A threonine near the end of a helix sits at the centre of this site on bacterial L-dopachrome isomerase, among aliphatic side chains and a few acidic ones. The binder is a nanobody, numbered sequentially like the target rather than by an antibody scheme. All structures and binding effects are computed, not measured.

Target sequence: MPLLTLRTNVPIAEADQIALMAELSHQMASALGKPESYVMVTLEAGRAMMFGGSESPTVLLQLKSLGLGTDQTNGLSELLSALVETNLGIPADRTYIEFSSPERAFWGWNGKTFA

Starting nanobody: QVQLVESGGGVVQPGRSLRLSCAASGFTVSSSSMGWYRQAPGKQRELVASIYRFNPEPNYADSVKGRFTISRDNSKNTMYLQMNSLKPEDTAVYYCAKKTVGLSGGIDYYWGQGTQVTVSS

Structure prediction before any mutation:
């Protein structure tokens, strides 16, 4: 039930976008201990973005997952920051990550909710 | 097993050029994030240039911008550093590195053995 959204001003060729999404999907399944069949990744590259008054490489990540605990988020922040730095060259201090754990009744799948 | 072997260092006069090579085995250079680093005597190792798996724009240290060019040849599984307009301050051991995300979630490096570059008048 994880959804990872990545938005960046770094331009990424279409074939590389697919490869990056596959890597992120594998990494999220492993890090969250969930089957990859439940992981969705969305990617928006080459967007107009500014951070700290600068257009230098930057990224916004959003991770939504049922049951995501506040005790996990520091480790996930380290992992996600390392993934975007090694793959895209985006420094950790220009990486924002929003974490959320939706209420089960507000997360729909397969024509129902997880309530 | 990941291995990195640097070559192409030497002694040159200021203003001259050198090209360093990093021959890789155990992984594919074209699909990896890699970089060149250097360490001068008595100083810490510093980044010179990086190339990324999914970002086409290389990154360079300010001290080498416009003089150095990082590249790779996928057919030879080799990364290069073209060093033009060399200065005495460029004297260092140059290392190539492969970057990966470690088991702990941080960045891990695989290092080569290094190649010496000496720029002296």
């Amino acid at each position: 039930m994880p959804l990872l959204t990545l938005r960046t001003n770094v331009p990424i060729a279409e074939a590389d976008q697919i490869a990056l999404m596959a890597e992120l999907s594998h990494q999220m399944a492993s890090a969250l201990g969930k089957p990859e069949s439940y992981v969705m990744v969305t990617l928006e590259a080459g967007r107009a973005m500014m951070f700290g008054g600068s257009e230098s490489p930057t990224v916004l990540l959003q991770l939504k997952s049922l049951g995501l605990g506040t005790d996990q988020t520091n480790g996930l922040s380290e992992l996600l920051s390392a993934l975007v730095e090694t793959n895209l060259g985006i420094p950790a201090d220009r990486t924002y990550i929003e974490f959320s754990s939706p209420e089960r009744a507000f997360w729909g799948w397969n024509g129902k909710t997880f309530a | 097993q990941v291995q990195l072997v640097e070559s192409g260092g030497g002694v040159v006069q200021p203003g001259r050029s050198l090209r360093l090579s990093c021959a890789a085995s155990g992984f594919t250079v074209s699909s990896s994030s890699m970089g060149w680093y250097r360490q001068a005597p008595g100083k810490q190792r510093e980044l010179v240039a990086s190339i990324y798996r999914f970002n086409p724009e290389p990154n360079y240290a300010d001290s080498v911008k416009g003089r150095f060019t990082i590249s790779r040849d996928n057919s030879k599984n080799t990364m290069y550093l073209q060093m033009n307009s060399l200065k005495p301050e460029d004297t260092a051991v140059y290392y190539c590195a492969k970057k990966t995300v470690g088991l702990s979630g941080g960045i891990d490096y695989y290092w080569g053995q290094g190649t010496q570059v000496t720029v002296s008048s």

That threonine, Thr86, accepts a hydrogen bond at its backbone from Ser33 in the nanobody's CDR1. In CDR2, Tyr52 lies against target Leu88 and Gly89, Phe54 against target Asp16, Ala19, Leu20 and Asn87, and Asn55 against target Val10 and Leu88. From CDR3, Val101 and Ile107 together cover Ala82, Leu83, Glu85 and Thr86 on the target helix.

The first variant changes serine 33 to glutamine, valine 101 to leucine and glycine 105 to serine, and is a far poorer predicted binder. Leu101 keeps valine's partners and Ser105 meets target Leu79, but Gln33 loses the hydrogen bond to target Thr86. That loss, or the added bulk, may be responsible.

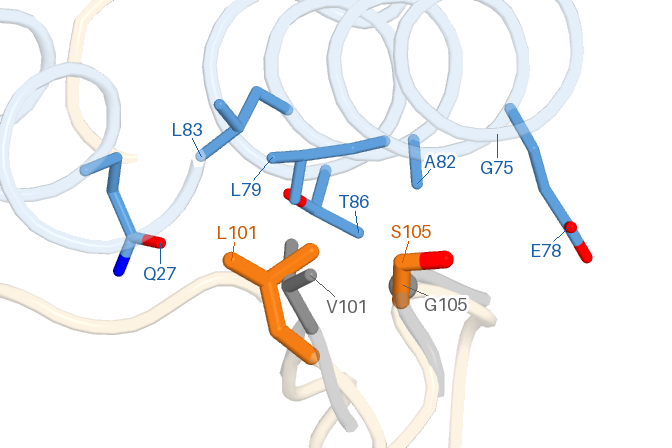
Valine 101 to leucine and glycine 105 to serine near target Leu79 and Leu83, with old side chains gray, new ones orange and target residues blue. In every panel, a dashed line is a polar contact in that particular model; the text counts only contacts that most of the models share.

Changing tyrosine 52 to arginine, asparagine 55 to aspartate and glycine 106 to arginine is predicted to impair binding severely. No reliable complex emerges, although two new charges beside the target's nonpolar Leu88 are plausibly unfavourable.

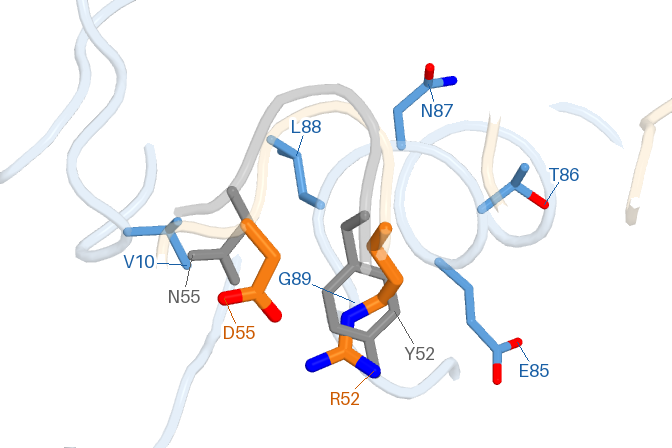
Tyrosine 52 to arginine and asparagine 55 to aspartate, near target Val10 and Leu88.

With serine 33 to glutamine, tyrosine 52 to glutamine and glycine 106 to tyrosine, the nanobody is much less likely to bind, by the model. Its placement is uncertain, perhaps because both the hydroxyl bonded to target Thr86 and the ring covering target Leu88 are gone.

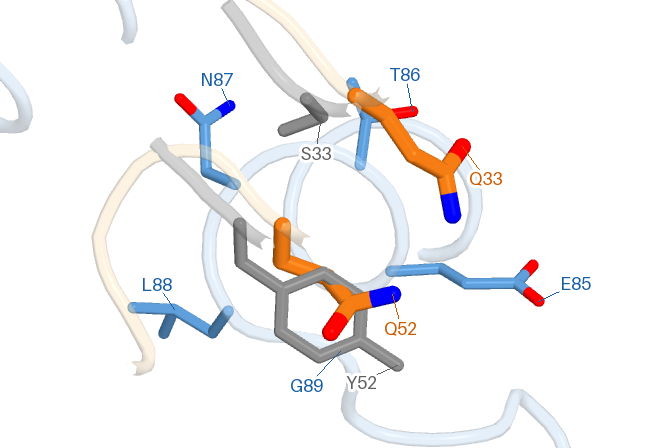
Tyrosine 52 to glutamine and serine 33 to glutamine, near target Thr86 and Leu88.

Changing lysine 99 to methionine and glycine 106 to arginine gives a better predicted binder. Where glycine only grazes the helix, Arg106 lies along target Glu78 and forms a salt bridge with it, while Val101 gains contact with target Thr86. Met99 stays as peripheral as lysine, so the charge pair is the likelier explanation. Both replacements pass into the running best.

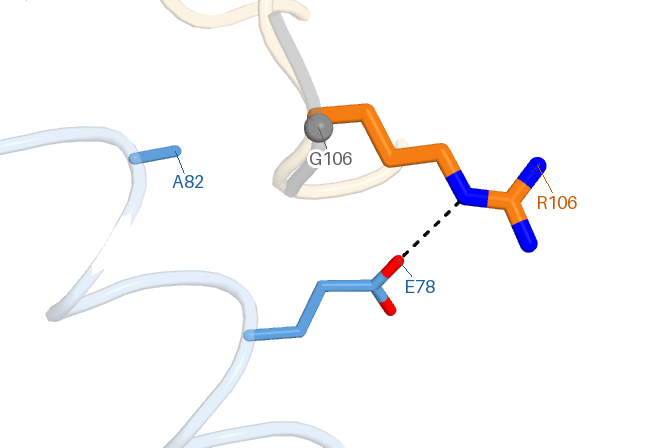
Glycine 106 to arginine, beside target Glu78 and Ala82.

Tyrosine 52 to arginine with valine 101 to threonine is predicted to impair binding. Arg52 adds a hydrogen bond to the backbone of target Glu85 and Thr101 one to target Thr86, but the binder's Arg106 and Ile107 lose some packing. New hydrogen bonds may not repay the cost of taking polar groups out of water.

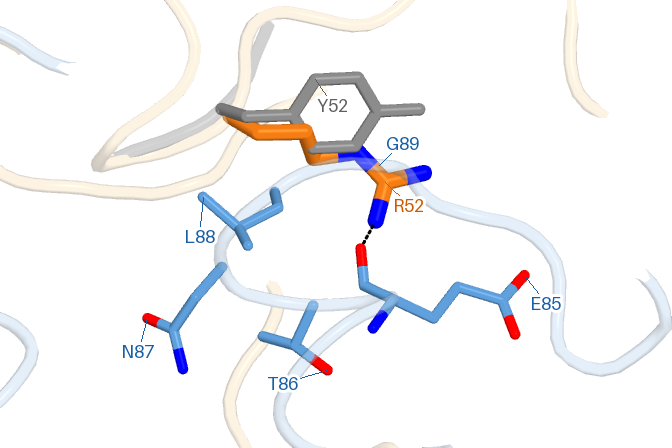
Tyrosine 52 to arginine, near target Glu85, Leu88 and Gly89.

A variant carrying phenylalanine 54 to tryptophan and proline 56 to valine is a much poorer predicted binder. Trp54 keeps the main-chain bond to target Asn87 but trades target Asp16 and Ala19 for Glu23 and Leu88, suggesting that the larger ring cannot sit as phenylalanine does. Val56 remains marginal.

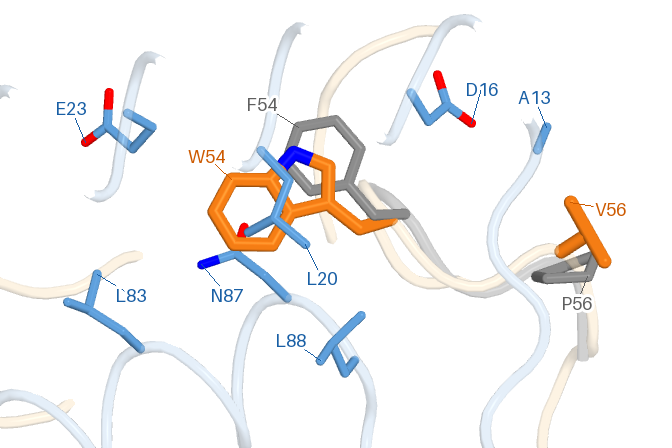
Phenylalanine 54 to tryptophan and proline 56 to valine, near target Ala13, Leu20 and Glu23.

Together, tyrosine 52 to serine, phenylalanine 54 to valine and serine 104 to lysine leave the nanobody far less likely to bind, by the model. No dependable arrangement is found. Small side chains probably cannot replace the two rings covering target Leu20 and Leu88.

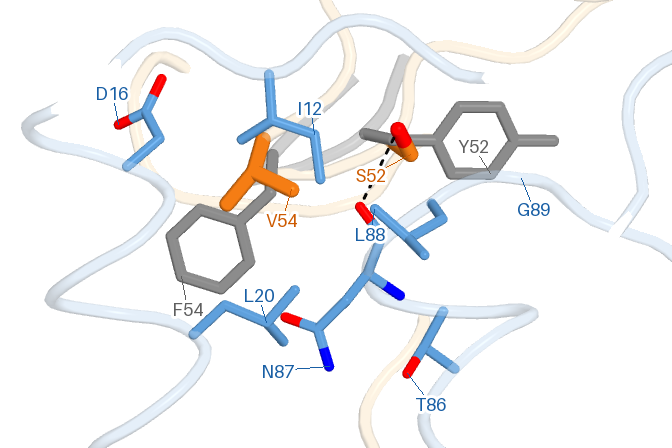
Phenylalanine 54 to valine and tyrosine 52 to serine, near target Leu20 and Leu88.

Changing serine 104 to glutamate and isoleucine 107 to asparagine leaves predicted binding about the same. Glu104 finds no lasting partner, while Asn107 exchanges packing against target Glu85 and Thr86 for hydrogen bonds to them. Position 107 apparently tolerates an amide, but neither replacement is kept.

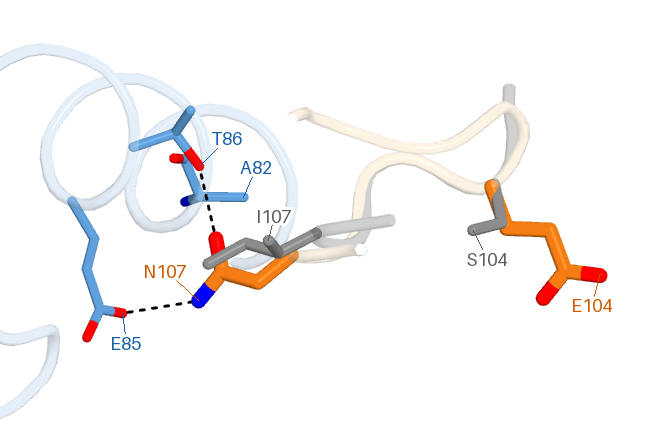
Isoleucine 107 to asparagine and serine 104 to glutamate, with target Glu85 and Thr86.

Serine 33 to asparagine with valine 101 to leucine is predicted to impair binding greatly. Asn33 preserves the bond to target Thr86, but Leu101 shifts from that residue towards target Leu79, and the binder's Arg106 and Ile107 lose some packing. The larger side chains may push CDR3 out of position.

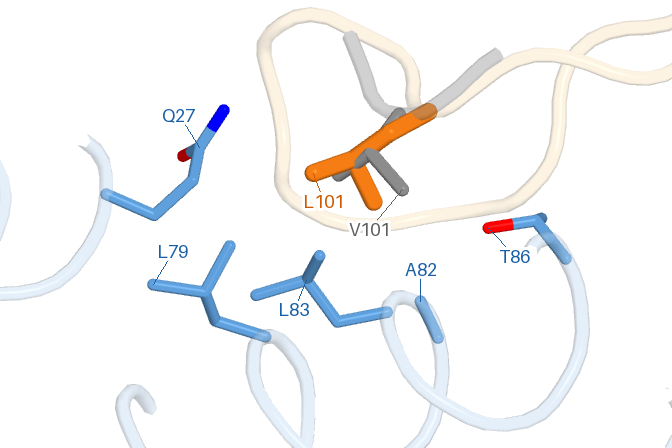
Valine 101 to leucine, among target Leu79, Ala82 and Leu83.

Predicted binding is essentially unchanged by phenylalanine 54 to tyrosine and arginine 106 to lysine. Tyr54 retains the ring's contacts and adds a hydrogen bond to target Glu23, whereas Lys106 loses the salt bridge to target Glu78. A gain and a loss may cancel, and the running best stands.

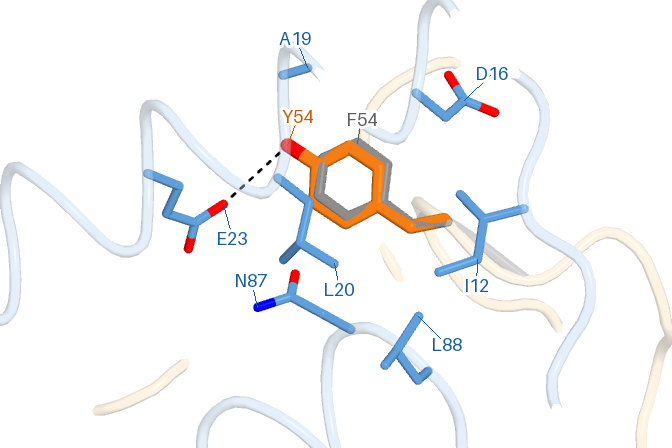
Phenylalanine 54 to tyrosine, near target Leu20 and Glu23.

Combining tyrosine 52 to lysine, phenylalanine 54 to tyrosine and asparagine 55 to aspartate yields a far poorer predicted binder. The complex cannot be modelled with confidence. Since Tyr54 appears tolerated in the preceding variant, suspicion falls on the charges introduced around target Leu88.

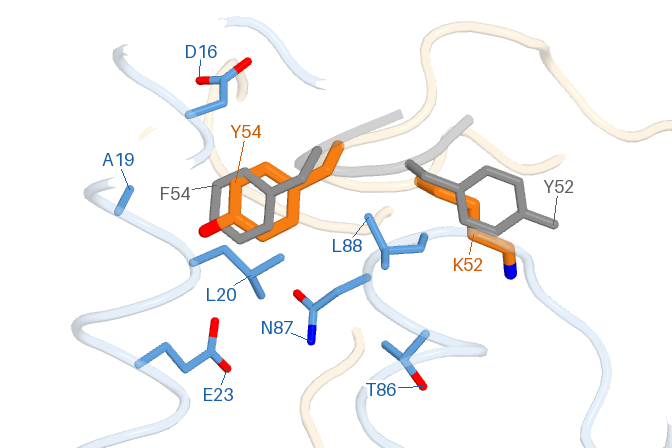
Phenylalanine 54 to tyrosine and tyrosine 52 to lysine, near target Leu20 and Leu88.

Combining asparagine 55 to arginine, proline 56 to glutamate, threonine 100 to valine and glycine 105 to arginine is predicted to improve binding. Arg55 preserves asparagine's packing and its bond to the backbone of target Leu88. Arg105 reaches along target Gly75, Glu78 and Leu79 and bonds to the Gly75 backbone, while Glu56 and Val100 only brush the surface. The added coverage may outweigh the loss of Arg106's salt bridge in this structure. All four replacements are carried forward.

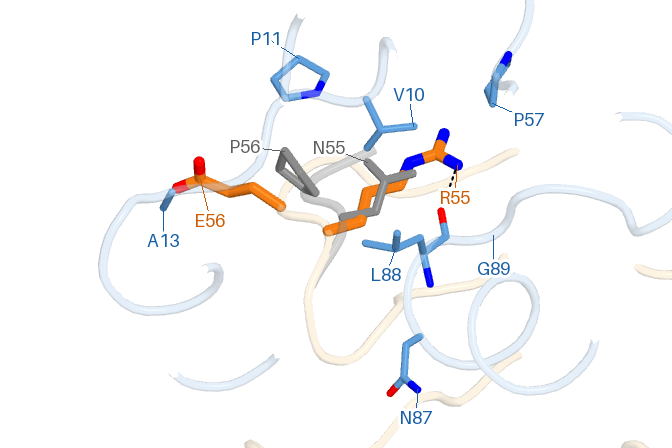
Asparagine 55 to arginine and proline 56 to glutamate, near target Val10, Ala13 and Leu88.

With glutamate 57 to glycine, isoleucine 107 to glutamine and tyrosine 109 to phenylalanine, the nanobody is more likely to bind, by the model. Gln107 gives up packing against target Ala82 and Thr86, stays against Glu85 and hydrogen bonds to Thr86. Neither Gly57 nor Phe109 holds a contact, but the binder's Glu56 now meets target Pro11 and Ile12, with a main-chain bond to Pro11, possibly because the neighbouring glycine frees the loop. Arg105 no longer lies against target Gly75. This variant, in which the Arg106 salt bridge is seen again, becomes the running best.

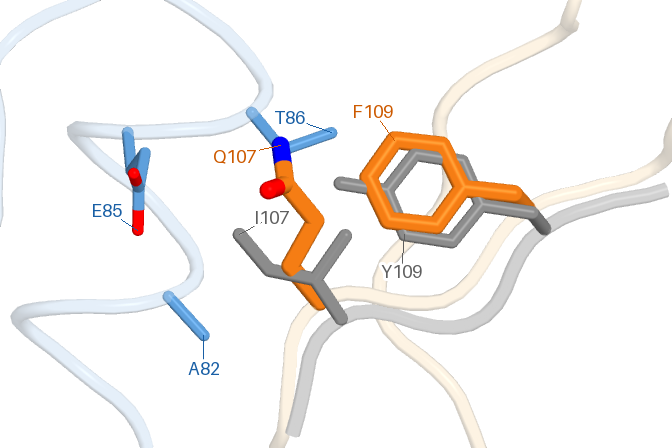
Isoleucine 107 to glutamine and tyrosine 109 to phenylalanine, with target Glu85 and Thr86.

Changing serine 33 to alanine, valine 101 to alanine and serine 104 to tyrosine produces a much poorer predicted binder. Ala33 lacks the hydroxyl that bonds to target Thr86, Ala101 reaches only target Leu83, and the Arg106 salt bridge disappears. Tyr104 adds no steady contact, so the centre of the interface seems left underfilled without compensation.

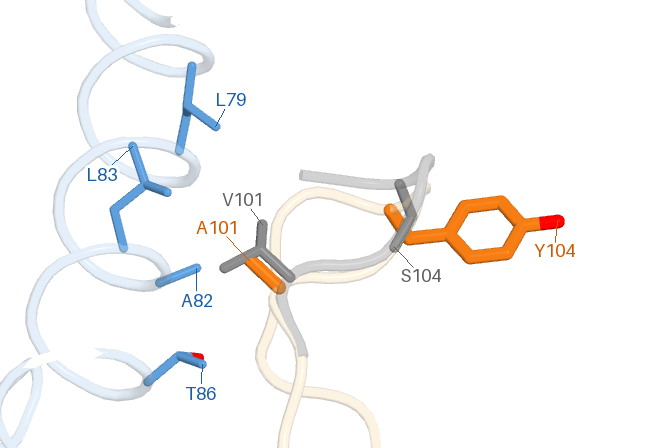
Valine 101 to alanine and serine 104 to tyrosine, with target Ala82, Leu83 and Thr86.

Arginine 55 to isoleucine with arginine 106 to tyrosine is predicted to impair binding sharply. Ile55 still covers target Val10 and Leu88, but its side chain cannot bond to the backbone, and Tyr106 cannot form the salt bridge to target Glu78. The binder's Glu56 also releases target Pro11 and Ile12.

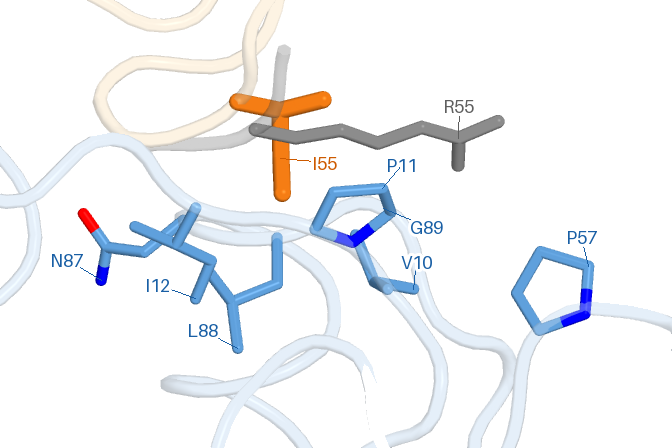
Arginine 55 to isoleucine, near target Val10, Pro11 and Leu88.

Returning arginine 55 to asparagine and arginine 106 to glycine gives a poorer predicted binder. Asn55 makes the same contacts as arginine, so the missing salt bridge to target Glu78 is the more evident explanation.

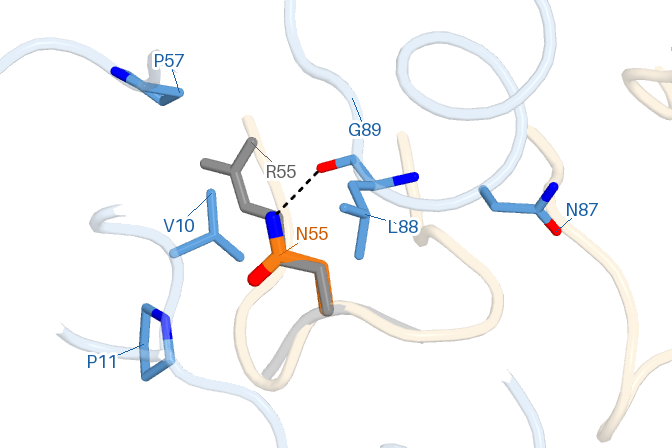
Arginine 55 to asparagine, near target Val10 and Leu88.

A variant with arginine 53 to glycine and valine 101 to lysine is far less likely to bind, by the model. It adopts no trustworthy position. Arg53 only skims the target, whereas lysine would bring a long, charged chain against target Ala82 and Leu83, probably the greater disturbance.

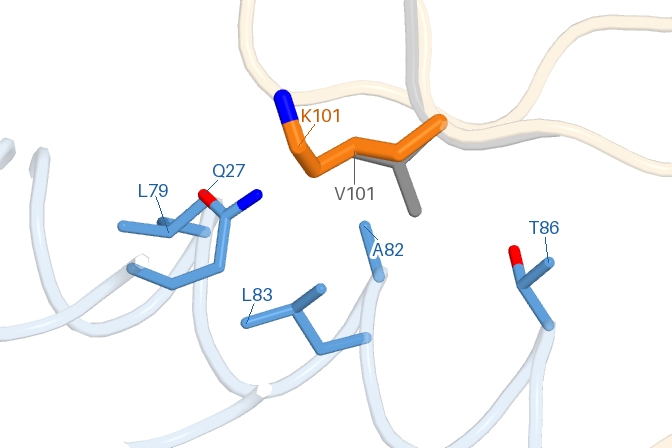
Valine 101 to lysine, among target Ala82, Leu83 and Thr86.

Serine 33 to lysine, serine 104 to asparagine and arginine 106 to histidine together are predicted to impair binding heavily. The binding geometry is unresolved, but lysine may be too large beside target Thr86, and a mostly neutral histidine is an unlikely charge partner for target Glu78.

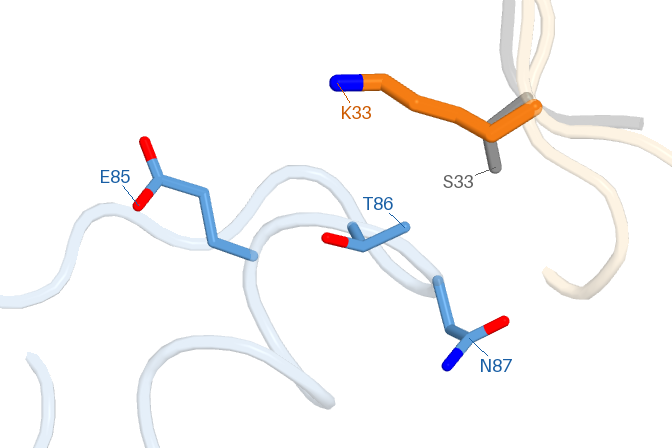
Serine 33 to lysine, near target Glu85, Thr86 and Asn87.

Changing arginine 55 to threonine and arginine 105 to glycine makes the nanobody less likely to bind, by the model. Thr55 keeps the packing but misses the bond to target Leu88, Gly105 loses the packing against target Leu79, and Glu56 loses its bond to target Pro11. As with isoleucine, branching at position 55 may unsettle the adjacent backbone.

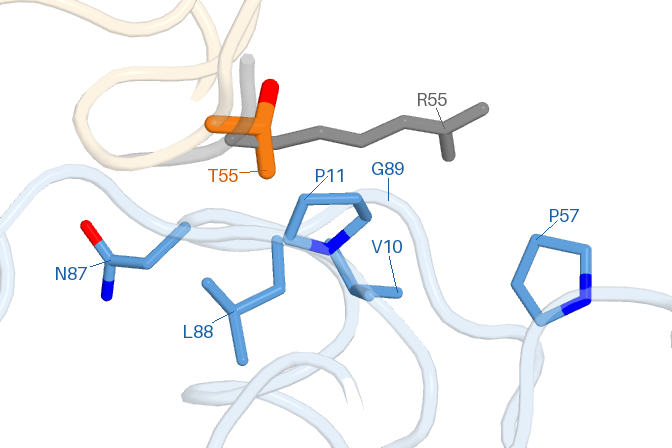
Arginine 55 to threonine, near target Val10, Pro11 and Leu88.

The best design overall carries Arg55, Glu56, Gly57, Met99, Val100, Arg105, Arg106, Gln107 and Phe109. It is a far better predicted binder than the starting nanobody, and its interface is modelled with confidence.

Final sequence: QVQLVESGGGVVQPGRSLRLSCAASGFTVSSSSMGWYRQAPGKQRELVASIYRFREGPNYADSVKGRFTISRDNSKNTMYLQMNSLKPEDTAVYYCAKMVVGLSRRQDFYWGQGTQVTVSS

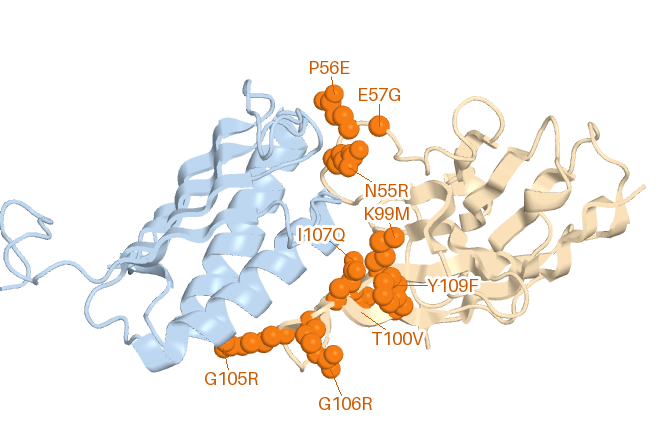
The final complex, with the target pale blue, the binder pale orange and side chains that differ from the start as orange spheres.

The predictions favour a closely fitted core: a small hydrogen-bond donor, Ser33, at target Thr86; a medium aliphatic residue, Val101, over target Ala82, Leu83 and Thr86; tyrosine at 52 over target Leu88 and Gly89; and phenylalanine, or perhaps tyrosine, at 54 against target Leu20. Position 55 appears to need a side chain that both packs and bonds to the backbone of target Leu88, as arginine and asparagine do.

Around that core, they favour arginine at 106 for target Glu78, a long side chain at 105 over target Leu79, and a CDR2 backbone able to pair with target Pro11, while 107 accepts isoleucine or an amide. They disfavour resizing 33 or 101, polarity at 101, loss of the ring at 52, tryptophan or valine at 54, and acidic or beta-branched residues at 55. Because every variant combines replacements, each of these preferences remains an inference.